Engineer: The target is a DUF1579 domain-containing protein from Myxococcota.

Target sequence: MARLIDIASAPTTPFEPTNHHTRLVALAGLWEGQTTTWLDPNAPAEESRIEMRVESVLGGRFLRIQYASVIIGKPHAGEMLVAYEKDEQRYSLAWIDSFHTGSALMLSTGTRAPSVDGAISVLGSYAAGDQRWGWRTVIHPHPERLVIEAVNIAPDGTEYPALKTQLARV

Starting minibinder sequence: GPLTIKEMLDKGLSPKELVQQIEDNNMGVESLKSLKTAEDFVALIRALVKEFKDDIDALKEFMKKQFGLPTGSPTMQALIDYLMNE

Predicted structure:
């Protein structure tokens, strides 16, 4: 085990962070809290406990988020890799989740974001036959309280709540 | 009066019996009010998935026509896929 690769500490060439990268690094640590899940607007919400590990990786280039929870009474886990793309001046997020994405990897991207103020908002999508539905993820970064929300977006733009995760540091 | 969806699930009706009762009583979106928890809702969707497992298009049409469920949404697609593969 002593020679296994850990990308949180592996040596890389130096990286010159932007303020966006610095705000992401500030989220590193262990978090716990609750996720509210809305499976459908006509169903009661589900509440479940969640544990989350947040790491800065590859010299501060990315934030790796790993979490474990329960959904519909069954073990549930996932991972998000969050980037701020310097040349594009935007955030992006790659997501894998044993329930929400199944065997897929969802890439979500934001619009141009030169300021570090406000939330991180990224948009992905799912194919649904000959239509596409959106999936928006919003991260409200704060050193002591982390909130992550997601919504389903119908082709006509109607939004349906999907997730709200509220976390405090362990 | 007729049984609610919750009562039918609690009585252990088979997926086939449940769908038949929903159709025979023309139970629409308002009938979902009997579902008290997310677990109750999932139990309904699980039964529908079991009854329609050989015809995903029929499943989605039933869910849409009977209850107005947003079968194209990422969350609903994830739920259906999860239940089909458990």
């Amino acid at each position: 085990m002593a020679r296994l690769i850990d990308i949180a500490s592996a040596p890389t060439t130096p990286f010159e962070p932007t303020n966006h990268h610095t705000r992401l690094v500030a989220l590193a640590g262990l978090w716990e809290g609750q996720t509210t899940t809305w499976l459908d607007p006509n169903a009661p919400a589900e509440e479940s406990r969640i544990e989350m590990r947040v790491e800065s990786v590859l010299g501060g280039r990315f934030l790796r988020i790993q979490y474990a929870s329960v959904i519909i009474g069954k073990p549930h886990a996932g991972e998000m890799l969050v980037a701020y793309e310097k040349d594009e001046q935007r955030y992006s997020l790659a997501w894998i989740d044993s329930f929400h994405t199944g065997s897929a990897l969802m890439l979500s991207t934001g619009t141009r974001a030169p300021s570090v103020d406000g939330a991180i908002s990224v948009l992905g999508s799912y194919a649904a036959g000959d239509q596409r539905w959106g999936w928006r993820t919003v991260i409200h970064p704060h050193p002591e309280r982390l909130v992550i929300e997601a919504v389903n977006i119908a082709p006509d733009g109607t939004e349906y709540p999907a997730l709200k995760t509220q976390l405090a540091r362990v | 009066g007729p049984l609610t969806i919750k009562e039918m699930l609690d009585k252990g009706l088979s997926p086939k019996e449940l769908v038949q009762q929903i159709e025979d009583n023309n139970m629409g979106v308002e009938s979902l009010k009997s579902l008290k928890t997310a677990e109750d809702f999932v139990a309904l969707i699980r039964a529908l998935v079991k009854e329609f497992k050989d015809d995903i298009d029929a499943l989605k049409e039933f869910m849409k026509k009977q209850f107005g469920l947003p079968t194209g949404s990422p969350t609903m697609q994830a739920l259906i896929d999860y239940l089909m593969n458990e």

Analyst: Every structure and change in binding described here is computed, not measured.

Engineer: The binder's loop residue Gly72 only grazes the target's Ala128 and Trp133. Tell me if Gly72→Asn compromises predicted binding.

Analyst: Yes, it does. Asn72 forms a backbone hydrogen bond with Trp133, but the binder's Thr75 and Gln77 lose hydrogen bonds, and its Leu69 leaves the target's Asp40. The new bond probably comes at the price of unsettling the neighbors.

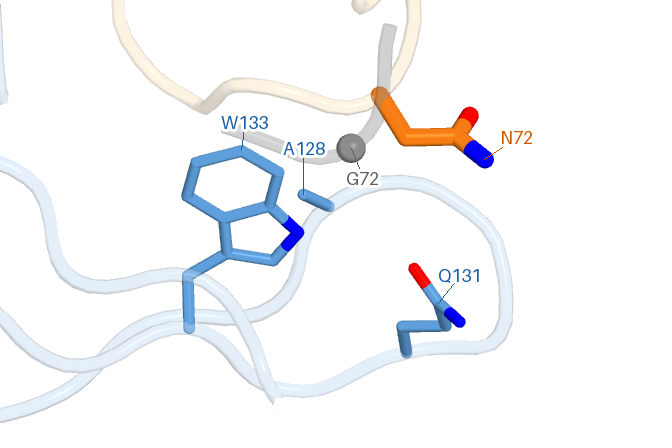
Gly72→Asn near the target's Ala128, Gln131 and Trp133, with the old residue in gray, the new in orange and the target in blue. The close-ups each come from a single predicted structure, whose polar contacts are dashed; only those that persist from model to model count as bonds in the text.

Engineer: Thr75, in the binder's sixth helix, packs against the target's Leu39 and hydrogen-bonds to its Asn152. Does Thr75→Asn leave affinity intact?

Analyst: No, predicted affinity drops sharply. Asn75 keeps Leu39 and bonds to the target's Trp38 backbone, but the links to Asn152 disappear, as does Gln77's hydrogen bond. Threonine's short, branched shape seems to place its polar group in a way asparagine cannot copy.

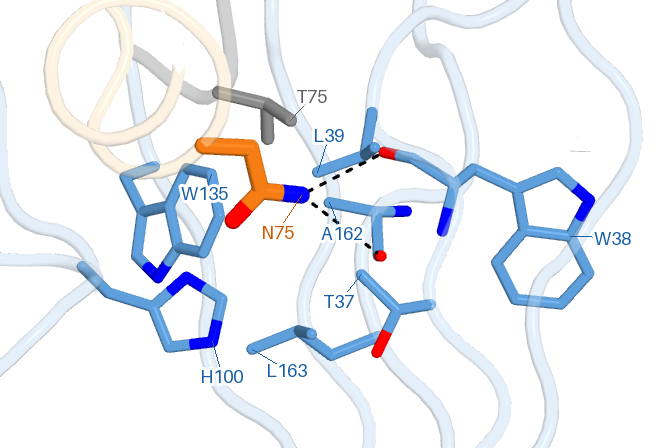
Thr75→Asn among target residues including Trp38, Leu39 and Leu163.

Engineer: Next come Gly72→Asn, Met76→Leu and Tyr82→His together. In the sixth helix, Met76 rests on the target's Asp40, and Tyr82 on its Ile72, Lys74 and Phe99. Is this worse than the best design so far?

Analyst: Yes, it is predicted to bind far worse. Asn72 packs against Ala128, Leu76 just brushes Leu39, and His82 keeps tyrosine's partners, while the binder's residues 73 to 75 lose contacts. Asn72 is unfavorable alone and may contribute, but the other mutations' shares are unknown.

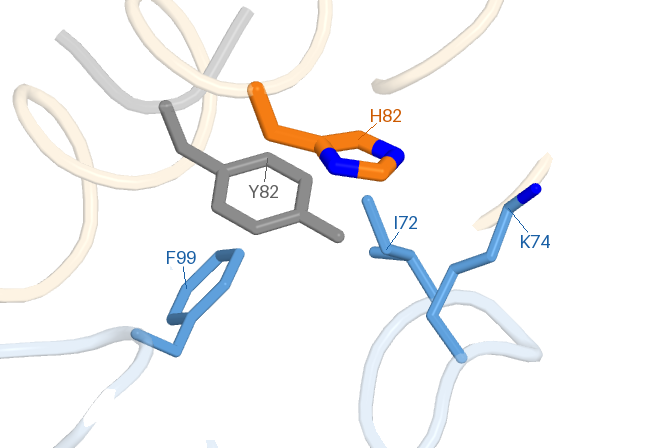
Tyr82→His beside the target's Ile72, Lys74 and Phe99.

Engineer: In the binder's fourth helix, Ala38 touches the target's Glu46, and Phe41 its Leu39, Asp40 and Ala43. With Ala38→Met, Phe41→Tyr and Tyr82→Phe, is binding tighter or looser?

Analyst: Much looser, by prediction. The binder cannot be placed with confidence, so there are no new contacts to read. Extra bulk at 38 or 41 could crowd the interface, or Tyr82's hydroxyl could matter, but this round cannot separate them.

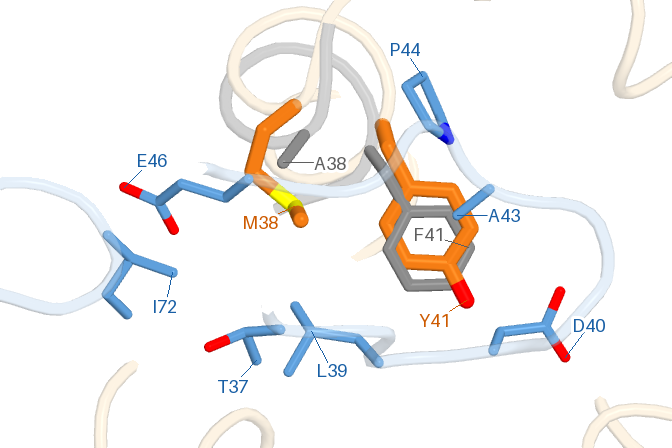
Ala38→Met and Phe41→Tyr near the target's Leu39, Asp40, Ala43 and Glu46.

Engineer: Gln77, in the binder's sixth helix, hydrogen-bonds to the target's Ala127 backbone and leans on Ala128. Tell me if Gln77→Arg compromises binding.

Analyst: Yes, modelled binding suffers badly. Arg77 finds no stable partner, and the binder's Ser73 and Pro74 come away from Trp133. Glutamine's neutral amide apparently suits that backbone edge better than a longer, charged side chain.

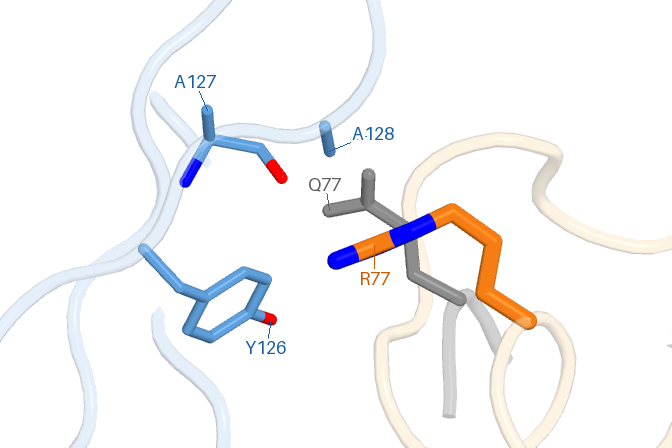
Gln77→Arg beside the target's Tyr126, Ala127 and Ala128.

Engineer: The binder's loop residue Leu35 skims the target's Pro44, its fourth-helix Val42 meets the target's Ile72, and its loop residue Ser73 lies against Trp133 and Asn152. Do Leu35→Trp, Val42→Trp and Ser73→Thr together leave affinity intact?

Analyst: No, expected affinity falls steeply, and no reliable binding arrangement emerges. All three add bulk, the tryptophans especially, so crowding is plausible, though no single mutation can be blamed.

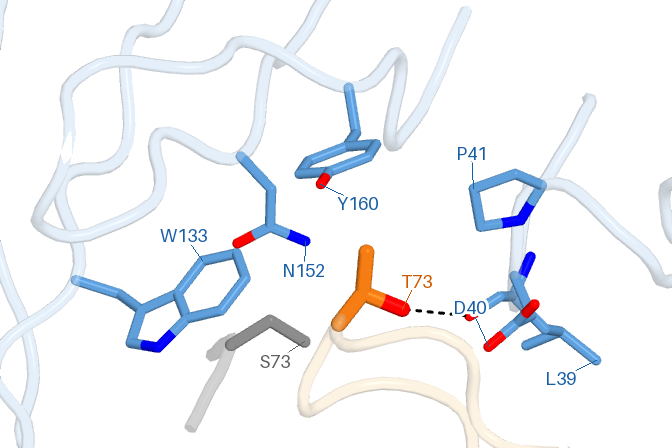
Ser73→Thr near target residues including Pro41, Trp133 and Asn152.

Engineer: Leu32, in the binder's third helix, lightly touches the target's Asn42. Is the binder worse after Leu32→Met?

Analyst: No, it is predicted to bind about the same, so Leu32 stays. Met32 makes an equally faint contact with the target's Asp40. This peripheral spot seems to accept either hydrophobic side chain.

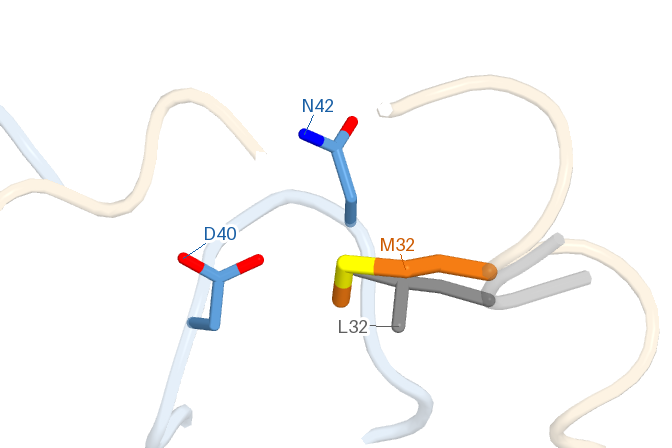
Leu32→Met near the target's Asp40 and Asn42.

Engineer: Leu83, in the binder's sixth helix, has no lasting contact with the target. Does Leu83→Val bind more tightly or more loosely than the best design so far?

Analyst: Neither; computed binding is similar, and the mutation is not kept. Val83 also stays off the target. Elsewhere, the binder's Leu79 reaches Leu39 and its Glu86 forms a salt bridge with the target's Lys74, but its Arg46 brings a like charge near that lysine. These effects may cancel.

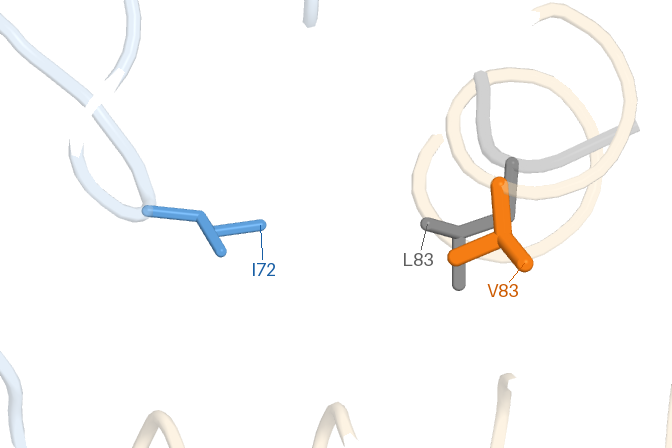
Leu83→Val with the target's Ile72.

Engineer: Back to the binder's Gly72, with its light touch on Ala128 and Trp133. Tell me if Gly72→Ile compromises binding.

Analyst: It doesn't; it strengthens predicted binding, and this becomes the best design so far. Ile72 still only grazes the same residues. The binder's Pro74 gains the target's Ala128, while Phe41, Leu69 and Pro70 each lose packing. The contacts don't explain the gain well, though the loop may settle differently.

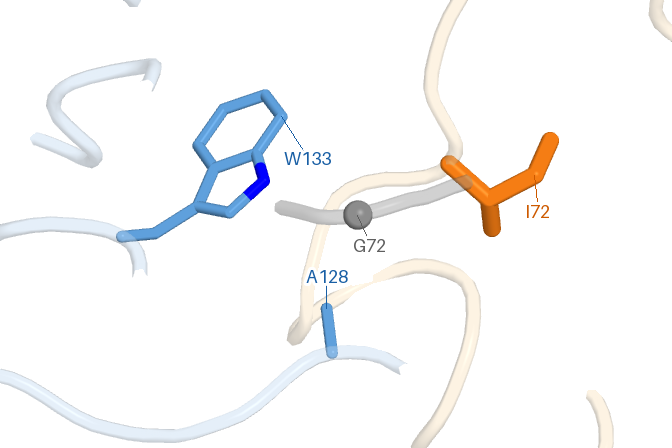
Gly72→Ile beside the target's Ala128 and Trp133.

Engineer: On that new design, the neighboring loop residue Thr71 brushes the target's Gln131 and Trp133. Does Thr71→Pro leave affinity intact?

Analyst: Yes, modelled affinity is about unchanged, and Thr71 stays. Pro71 packs against Trp133, as proline rings often do with aromatics, but that brings no evident advantage.

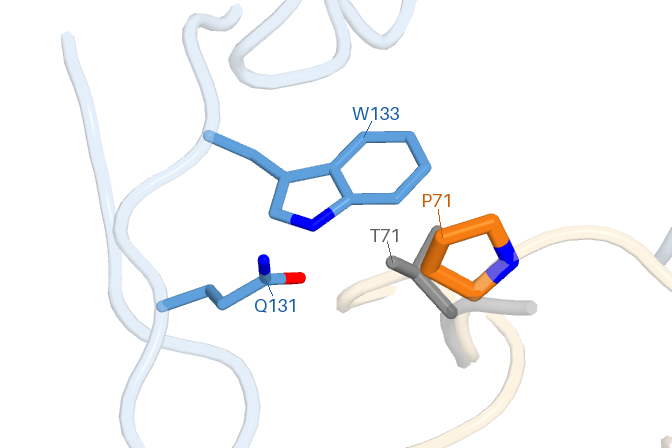
Thr71→Pro beside the target's Gln131 and Trp133.

Engineer: Leu18, in the binder's second helix, makes no steady contact with the target. Is the binder worse after Leu18→Ile?

Analyst: No, the prediction is much the same, so it is not adopted. Ile18 also lies away from the interface, where a conservative swap probably changes little.

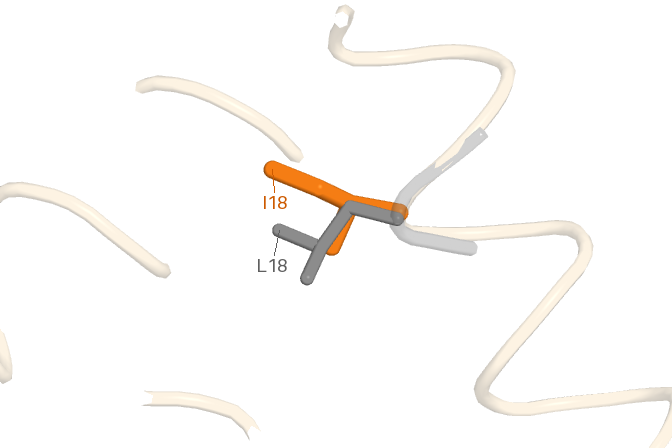
Leu18→Ile, with no target residue close enough to be drawn.

Engineer: In the best design so far, the binder's Ser73 rests against the target's Trp133. Does Ser73→Met tighten or loosen binding?

Analyst: It loosens predicted binding greatly. Met73 reaches the target's Pro41, Trp133, Asn152 and Tyr160, yet the binder's Pro74 loses Ala128 and Thr75 loses a hydrogen bond to Asn152. The long side chain probably wedges the start of the helix out of place, so touching more is no help.

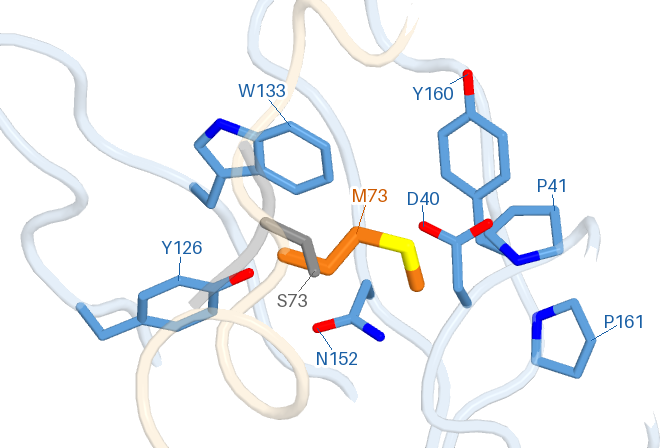
Ser73→Met among target residues including Pro41, Trp133, Asn152 and Tyr160.

Engineer: The binder's loop residues Leu35 and Lys36 skim the target's Pro44, and Val42 packs against the target's Ile72. Tell me if Leu35→Ala, Lys36→Gln and Val42→Thr together compromise binding.

Analyst: Yes, binding is predicted to weaken. All three keep their contacts, and the binder's Lys33 even gains the target's Asn42, so the contacts offer no clear explanation. Trimming Leu35 or putting a hydroxyl against isoleucine might cost hydrophobic burial, but neither is tested alone.

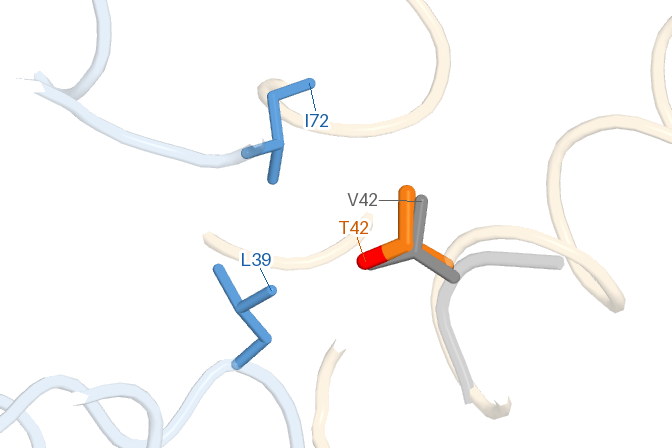
Val42→Thr near the target's Leu39 and Ile72.

Engineer: The binder's Ile72 grazes Ala128 and Trp133, Met76 rests on Asp40, and Ala78, in the sixth helix, touches Phe99. Do Ile72→Gly, Met76→Leu and Ala78→Gly together leave affinity intact?

Analyst: Predicted affinity actually increases, so all three carry forward, restoring the original Gly72. The binder shifts on the target. Leu76 forms a backbone-to-backbone hydrogen bond with Leu39, Gly72 lightly touches Tyr126, Ala127 and Ala128, and Gly78 only brushes Phe99.

The binder's Lys64 gains a salt bridge to the target's Asp130, Phe41 regains Leu39 and Pro70 meets Pro41, while Ser73 and Pro74 leave Trp133. The glycines may give room for this new seating, but the credit belongs to the set: Leu76 also appears in the third round's much weaker prediction.

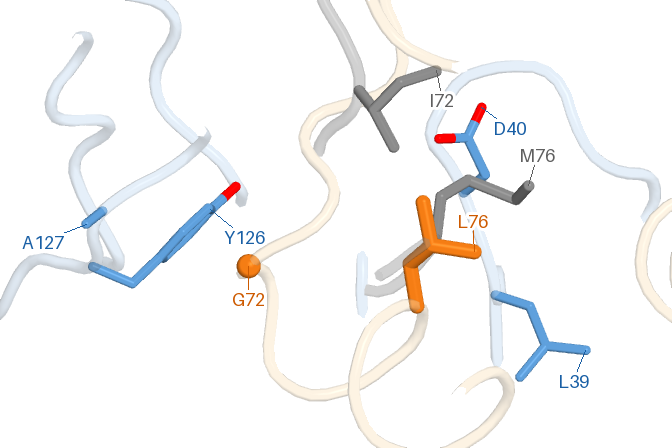
Met76→Leu and Ile72→Gly near the target's Leu39, Asp40, Tyr126 and Ala127.

Engineer: In that design, the binder's loop residue Leu69 packs against the target's Asp40. Is Leu69→Ala worse than the best design so far?

Analyst: No, it is predicted to bind better, and it is kept. Ala69 hardly reaches Asp40, and the binder's Thr75 loses its packing with the target's His100. Lost contacts alone don't explain a gain, but a large greasy side chain is a poor partner for a carboxylate, and trimming it may leave Asp40 better hydrated.

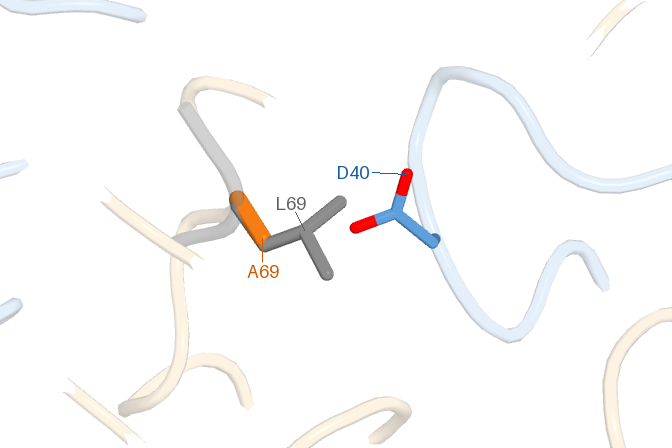
Leu69→Ala beside the target's Asp40.

Engineer: Next along the loop, the binder's Pro70 lies against the target's Pro41, Tyr126 and Trp133. Does Pro70→Ala bind more tightly or more loosely?

Analyst: Neither; expected binding is about equal, so Pro70 remains. Ala70 keeps Pro41 and Trp133 and adds a backbone hydrogen bond to Asp40, but gives up Tyr126, while the binder's Leu35 loses Pro44. The trade appears even.

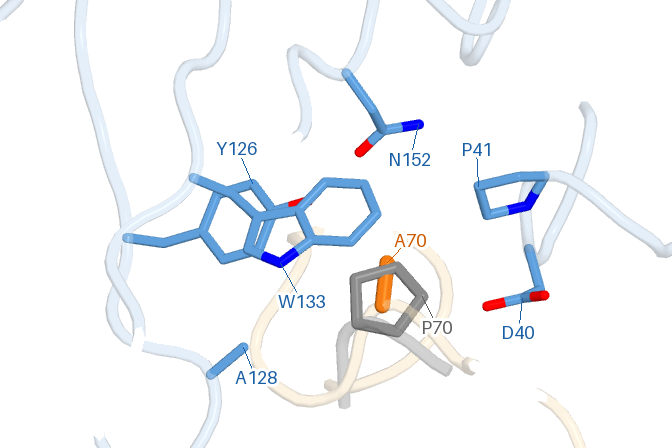
Pro70→Ala near the target's Asp40, Pro41, Tyr126 and Trp133.

Engineer: Which design comes out best overall?

Analyst: The one carrying Leu69→Ala, Met76→Leu and Ala78→Gly. It is predicted to bind far better than the start, with a confidently modelled interface.

Final sequence: GPLTIKEMLDKGLSPKELVQQIEDNNMGVESLKSLKTAEDFVALIRALVKEFKDDIDALKEFMKKQFGAPTGSPTLQGLIDYLMNE

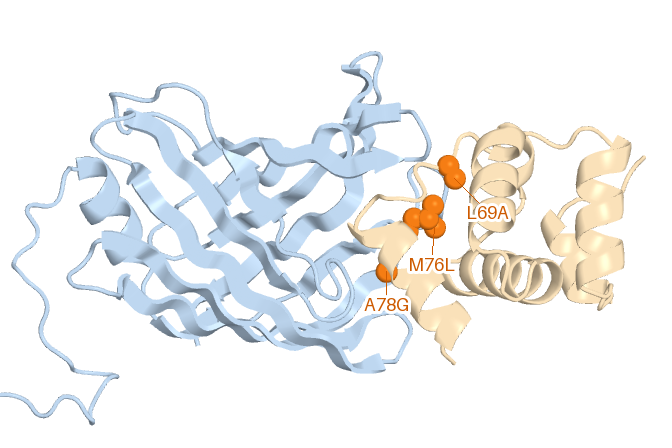
The final complex, with the target in pale blue, the binder in pale orange and side chains that differ from the start as orange spheres.

Engineer: What does this target want from a binder?

Analyst: The predictions favor an interface built around the binder's sixth helix and the loop before it. Pro74 nests against the target's Trp95, His100, Met106, Tyr126 and Trp135. Thr75 hydrogen-bonds to the backbone of the target's Trp38 and Leu39, and Leu76 also bonds to Leu39 through its backbone.

Around that center, hydrophobic and aromatic side chains cover the target: Phe41 and Leu79 on its Leu39, Leu79 and Tyr82 on its Ile72, and Pro70 on its Pro41, Tyr126 and Trp133, although alanine does about as well at 70. The binder's Lys64 supplies a positive charge for the target's Asp130.

The predictions also favor small side chains at binder positions 69 and 73, threonine at 75, and glycine at 78 in company with Gly72 and Leu76. They argue against asparagine at 72 or 75, methionine at 73 and arginine at 77, all tested before the binder shifted. Added bulk in the fourth helix is suspect, though tried only in combinations. Above all, they discourage gaining a contact at the expense of how residues 73 to 77 sit on the target.